# Minibinder design against a Flavobacteriales sigma-70 family factor

The target was a sigma-70 family RNA polymerase sigma factor from a Flavobacteriales bacterium.

Target sequence: MLIANSSLLERCIRRPADTAAQFELYKVLRDALLSVAYRYERDALQRKAMVNAAFLKILDHLPDKHPDAPFEAWCRRIMINTVLNEQRNNRRANGLGHGRHVELADHHAPSDLNGAEEMIQTEQLRHMMDRLPSVTREVFNLYAIDGWKHKEIAAALDISEGTSKWHVSHARQALREMLGEELRSHLKLRIA

Starting binder sequence: DDELEKLLKKIERKLKKADPDNEEDVVEVLIEIFDDLLEYIFDLPFLNKEKIRKAIESVEKLVDKFPLSPKIRKDFKKTMRKLAKILLSLFDFS

The predicted pose of the binder on its target:
Amino acid sequence: MLIANSSLLERCIRRPADTAAQFELYKVLRDALLSVAYRYERDALQRKAMVNAAFLKILDHLPDKHPDAPFEAWCRRIMINTVLNEQRNNRRANGLGHGRHVELADHHAPSDLNGAEEMIQTEQLRHMMDRLPSVTREVFNLYAIDGWKHKEIAAALDISEGTSKWHVSHARQALREMLGEELRSHLKLRIA
Amino acid sequence: DDELEKLLKKIERKLKKADPDNEEDVVEVLIEIFDDLLEYIFDLPFLNKEKIRKAIESVEKLVDKFPLSPKIRKDFKKTMRKLAKILLSLFDFS
């Protein structure tokens, strides 16, 4: 992610609002925020909405950001908290309605075997992650990828630290087994 | 980095015990090396792109010193590239 310069950030804090500066900051941050949201939310429209909500929170809290806090990490934390809060709210307010297979439902994919195989390879770990129970996957993302401590995860998800540790251990074991099986099969098939 | 050195020493010992003229023995050792590498990666407290890349590269360099048939060497490198692509996709999306 490109680092937003301090001049741009100062313009985003000023009042009255500098909407041009705010839009420039949005362009700097959008793809990084989407990348974080992608690991937690599968619905593309929900991801876009969550990114927009997170960006507004970034703007609102930017004047209060501690100068020593790294900007990128601070934004990522706001993005993750936004996703977790919105998912909690969505579960209580209504269910997400449709069992659409987003990638398959796009039906743009030409079906040549080489192109299909390359796409499957680039998304294989995501598919392995999807086989995990949803809470296990979420705890693993928070801990192993986003660097949250077990105490923070426990508070955010309303589980014990011991339960958070169990989910991480379970996810690591399952992913290692799934990936190990895939690689052993790939090597033995190629050589035999 | 201490854990990476332990991994590499473990792999080196396995490679030295392998019979390079017995292809099935070599394939089984390479499978064990994948298992050891995956254990190292998934035991990292924080999954880090640079540590993953370094581990994969270090293991490849170590295996490159071992006399492998051209077919086994090609297939091992292809499998290592597949592993790298899969693991690093966790941090990126398209």

None of these binders was made or assayed, so all structures and effects on binding are computed predictions.

## The end of helix 2 and the loops

Round 1 made F42→Y/K82→R in the starting binder, and the modelled interaction became much weaker. Binder F42 had rested against target L175, R176 and L179, while binder K82 had formed a salt bridge with target E182. The variant could not be placed reliably, so neither substitution could be singled out. The starting design remained the parent, the design to beat.

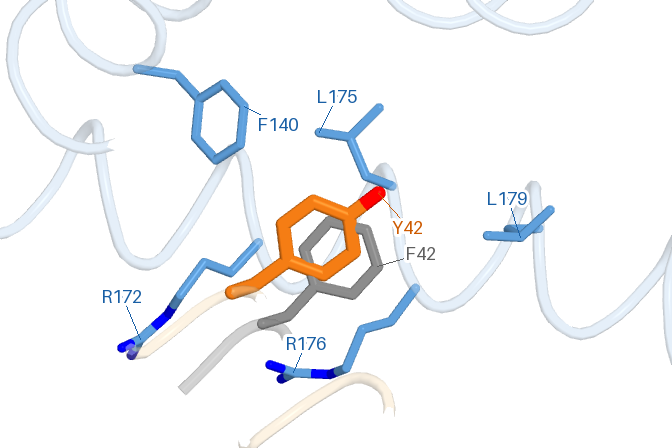
F42→Y near target R172, L175, R176 and L179, with the old side chain gray, the new one orange and target residues blue. Each close-up shows one of several predicted models, with close polar atoms joined by dashes; only those that persist from model to model count as bonds in the text.

L47→Q/K78→E, in round 2, gave a poorer predicted binder and was dropped. Loop residue L47 had lain against target F140 and A144, with a backbone hydrogen bond to A144; glutamine only grazed A144, and the binder shifted. On helix 4, E78 turned a like-charge encounter with target R190 into a salt bridge. Losing the hydrophobic loop anchor probably outweighed that gain.

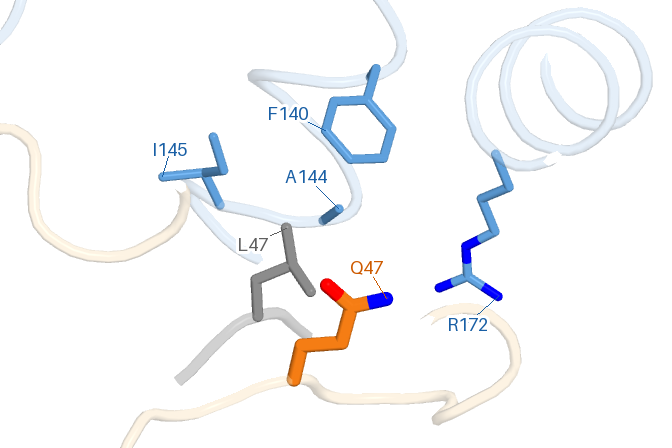
L47→Q beside target F140, A144 and I145.

In round 3, L38→A/F46→I/F93→T was predicted to be tolerated, without displacing the parent. Binder position 38 largely withdrew from target R176 and L179, position 46 loosened its hold on the target around G147, and T93 kept only target S35 from the patch that F93 had covered. A new salt bridge between binder D43 and target R176 may have compensated.

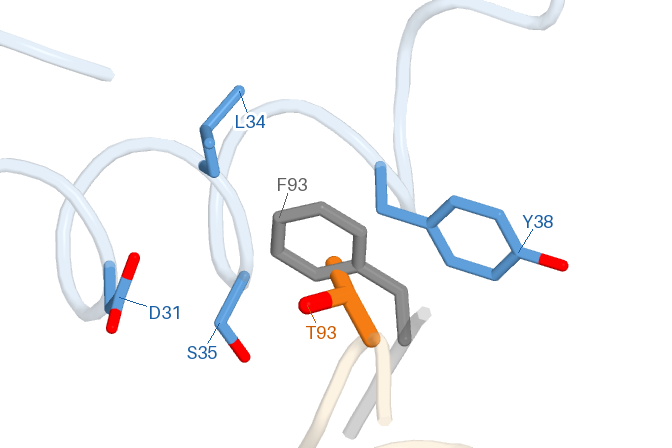
F93→T near target L34, S35 and Y38.

Round 4 tried F93→P alone, which left the modelled interaction about the same and was not kept. In the binder's tail, proline still met target Y38 but gave up L34 and S35, suggesting that the aromatic ring contributed little.

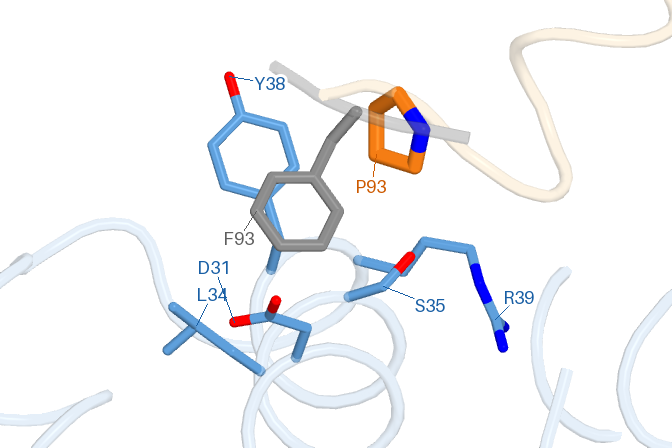
F93→P near target L34, S35, Y38 and R39.

## Helix 4 and the neighbouring face of helix 2

K71→D/L83→W/F91→Y, in round 5, was predicted to be severely damaging and was discarded. In the parent, K71 had hydrogen-bonded to the target backbone at R190 and I191, L83 had sat against target L179 and L183, and F91 against target I145. No trustworthy complex emerged. Crowding by tryptophan and the loss of lysine's hydrogen bonding were both plausible causes.

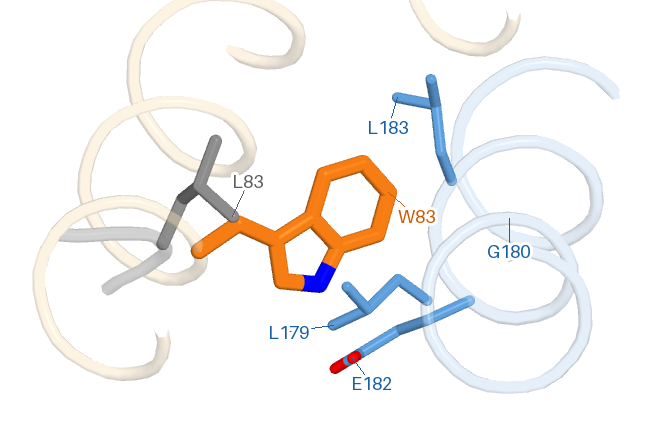
L83→W beside target L179 and L183.

Round 6 brought I31→Y/I86→L, an equally good predicted binder, so the parent stayed. On helix 2, Y31 kept target R184 and exchanged K188 for L187. On helix 4, L86 retained target L179 but lost Q124 and L125. Hydrophobic contacts gained and lost elsewhere appeared to balance out.

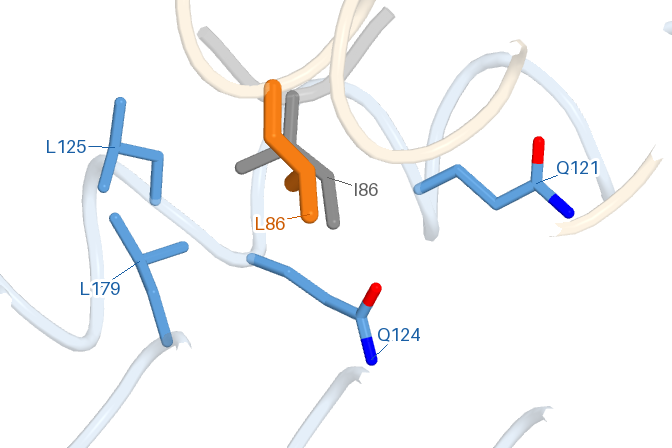
I86→L among target Q121, Q124, L125 and L179.

With F42→L/F46→V/I86→Y in round 7, the modelled interaction got stronger, and this became the parent. Binder L42 preserved the backbone hydrogen bond to target R172 and the contacts with L175 and R176, while V46 touched only target G147. Y86 hydrogen-bonded to target Q124 and extended across L125, L179, E182 and L183. Its wider reach may have helped, though the three substitutions were not separated.

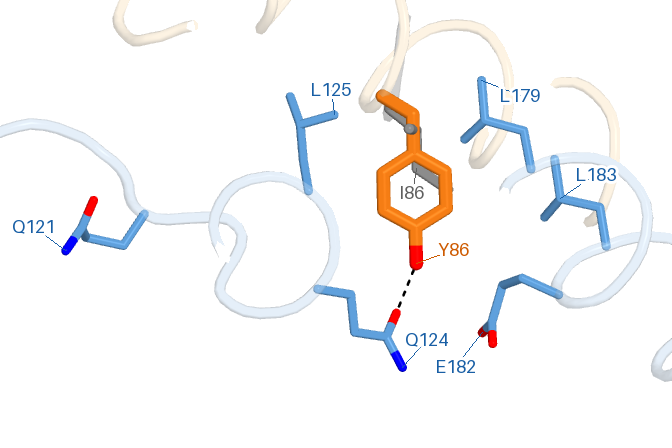
I86→Y among target Q124, L125, L179, E182 and L183.

Round 8 made Y86→L/S89→A, which was predicted to be advantageous and was carried forward. Leucine surrendered the hydrogen bond to target Q124 and settled against Q121, L125 and L179. Binder S89 had hardly reached target T122 and L125, whereas alanine nestled against both. A nonpolar, helix-favoring residue plausibly suited that spot, and tyrosine's hydrogen bond was evidently dispensable in this pairing.

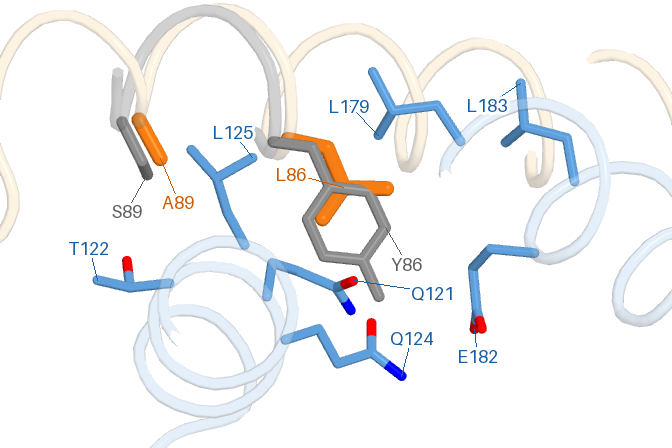
Y86→L/S89→A near target Q121, T122, L125 and L179.

## The surface along the target's C-terminal helices

In round 9, I31→P/D43→N/K78→E made no real difference to the modelled interaction and was set aside. Binder position 31 moved from target R184 and K188 to L187, and N43 lost the salt bridge to target R176. E78 removed the like-charge pairing with target R190 but this time formed no salt bridge. Its acceptance here pointed further toward L47→Q as the problem in round 2.

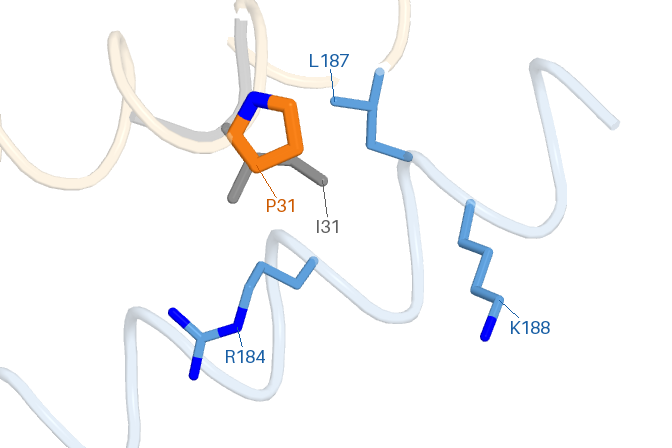
I31→P near target R184, L187 and K188.

L38→F/L44→D/P45→M, in round 10, produced a far poorer predicted binder and was abandoned. Binder L38 had fitted against target L179 and L183, and the backbones of L44 and P45 had hydrogen-bonded to target R172. The new binding position was too uncertain to interpret. Phenylalanine may have crowded a site that had accepted alanine, or the loop may have lost the shape that presented its backbone to R172.

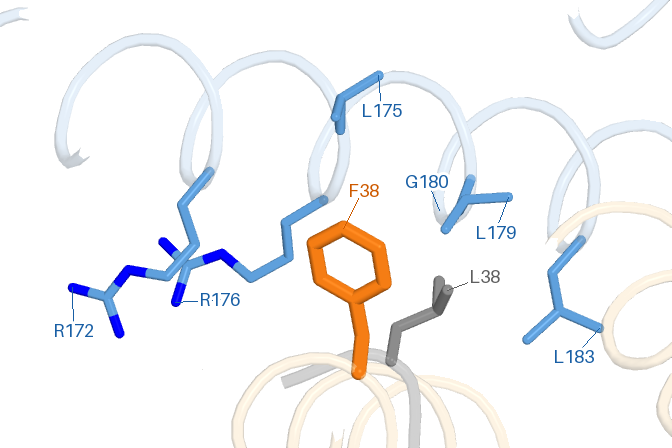
L38→F near target R176, L179 and L183.

Round 11 tested L83→A, which was predicted to be tolerated and did not replace the parent. Alanine still reached target L183, as leucine had, so a large side chain seemed unnecessary at this point on helix 4.

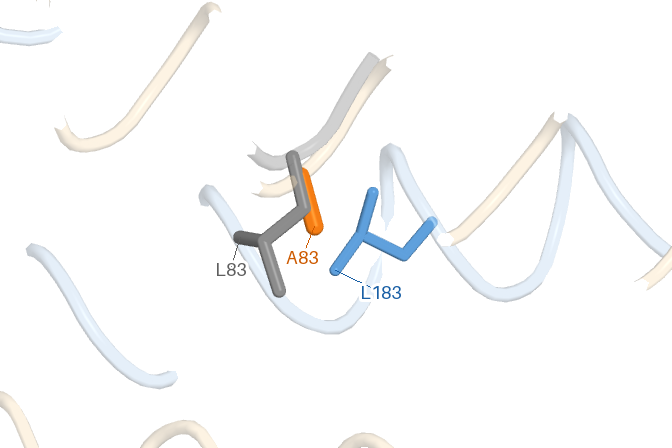
L83→A beside target L183.

The modelled interaction weakened sharply with K78→G/L83→F/L86→F in round 12, and the parent was retained. Binder G78 had no lasting contact with the target. F83 lost target L183 and only brushed L179, while F86 held L125 and L179 and reached M128. Tyrosine had been accepted at 86, so a ring there was not enough to explain the result. Bulk at 83, adjacent rings or a helix loosened by glycine could each have contributed.

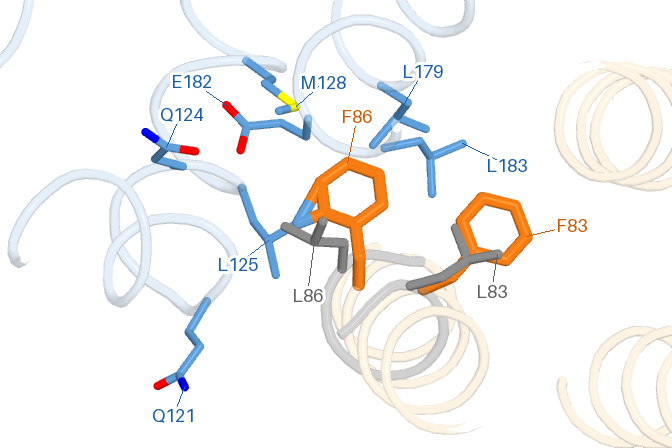
L83→F/L86→F near target L125, M128, L179 and L183.

I31→F, in round 13, was neither a better nor a poorer predicted binder and was not adopted. Like tyrosine earlier, phenylalanine kept target R184 and traded K188 for L187, apparently an even exchange.

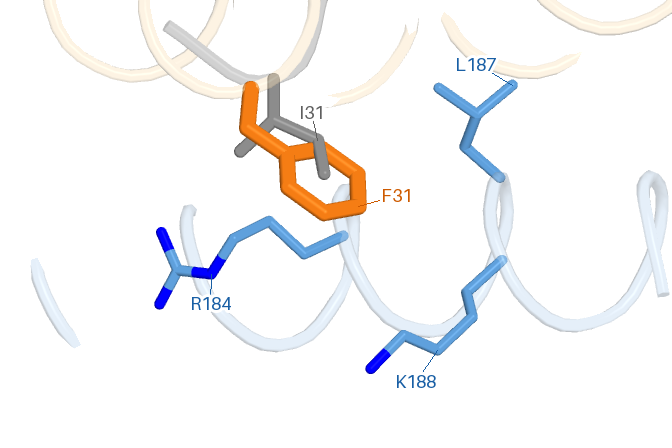
I31→F near target R184, L187 and K188.

## The end of helix 4 and the tail

Round 14 introduced A89→P, which was predicted to be highly damaging and was rejected. The binder lost alanine's contacts with target T122 and L125, and more distant ones too, including binder L47 with target I145. Proline lacks the backbone NH that a helix needs, so it probably distorted the end of helix 4.

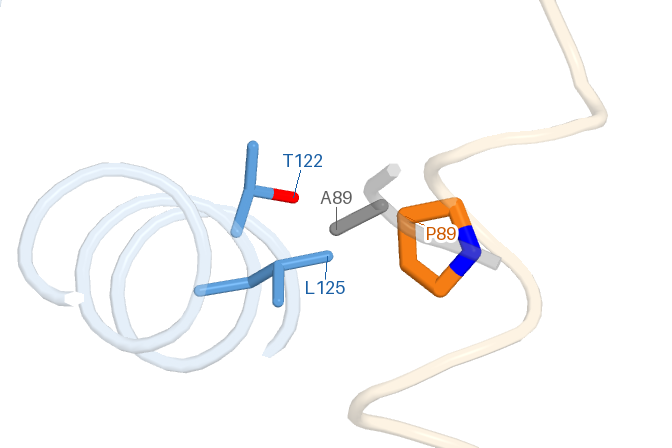
A89→P near target T122 and L125.

F93→P returned in round 15 and gave a better predicted binder, which became the parent. In this background F93 had touched target Y38 and T122. Proline lay against Y38 and R39 and made a backbone hydrogen bond to target R126, while binder S94 also met Y38. Proline may have steadied the tail in a useful shape. Since the same substitution had been neutral in round 4, its benefit seemed to depend on the changes adopted in between.

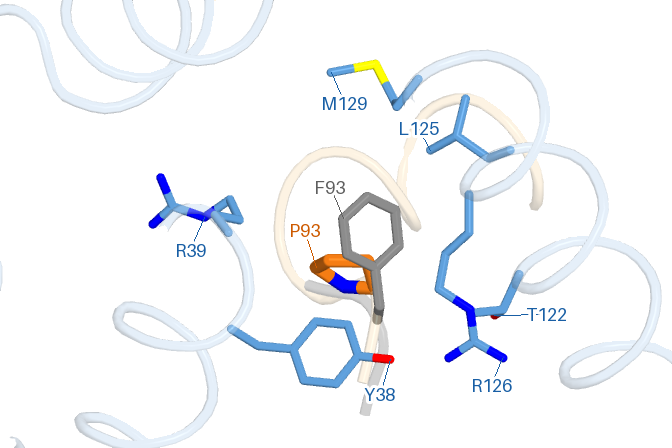
F93→P near target Y38, R39, T122 and R126.

## The front of helix 2

In round 16, F34→G left the modelled interaction essentially unchanged and was not retained. The binder's ring had covered target L183 and L187, whereas glycine scarcely reached L183. Binder I31 and T79 picked up contacts with L187, which may have offset the loss.

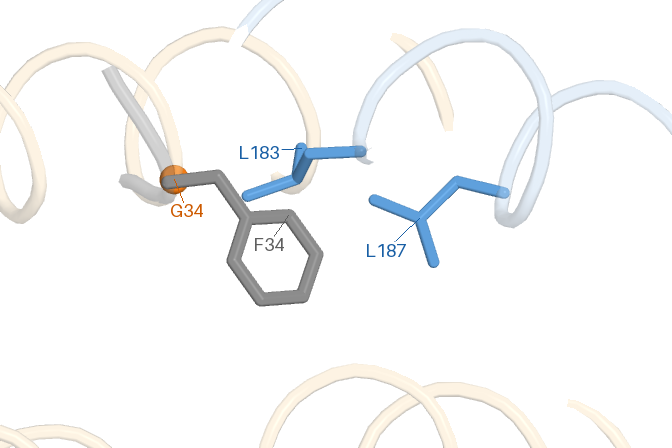
F34→G near target L183 and L187.

I31→E/K78→A, in round 17, was predicted to be tolerated and left the parent in place. Binder E31 formed a salt bridge with target K188, but binder E28 lost its own, so the pairing simply changed hands. A78 removed the like charge near target R190, along with the side-chain contact there.

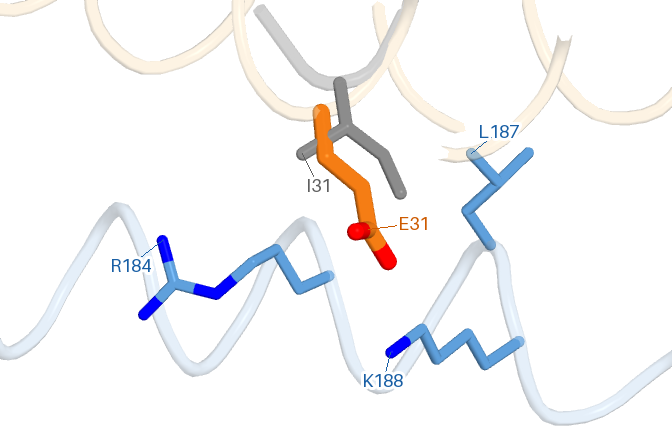
I31→E near target R184 and K188.

## The resulting complex

The best design came from round 15 and carried F42→L/F46→V/I86→L/S89→A/F93→P relative to the start. It was a far better predicted binder than the starting design, with a confidently modelled interface.

Final binder sequence: DDELEKLLKKIERKLKKADPDNEEDVVEVLIEIFDDLLEYILDLPVLNKEKIRKAIESVEKLVDKFPLSPKIRKDFKKTMRKLAKLLLALFDPS

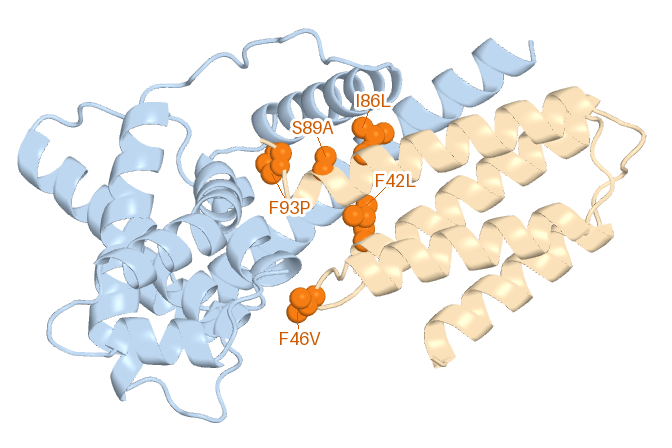
The whole final complex, with the target pale blue, the binder pale orange and side chains that differ from the start as orange spheres.

## What the target wants from a binder

The predictions favored moderately sized nonpolar side chains along the target's hydrophobic surface: binder L38 and L83 against target L179 or L183, L42 against L175, and L86, A89 and L90 around L125. Alanine was accepted at 38 and 83. Every variant with an aromatic residue at either position fared much worse, although each carried other substitutions.

The loop after helix 2 appeared to need hydrophobic L47 against target A144 and I145, with backbone hydrogen bonds to A144 and R172. Valine sufficed at binder position 46. Salt bridges from binder D35 to target R184 and from K82 to target E182 bordered the interface, but their value was never isolated.

Binder positions 31 and 34 were permissive, and removing the like charge at 78 brought no predicted gain. The models favored keeping proline out of helix 4 at 89 and placing it in the tail at 93, where, alongside the other retained substitutions, it engaged target Y38, R39 and R126.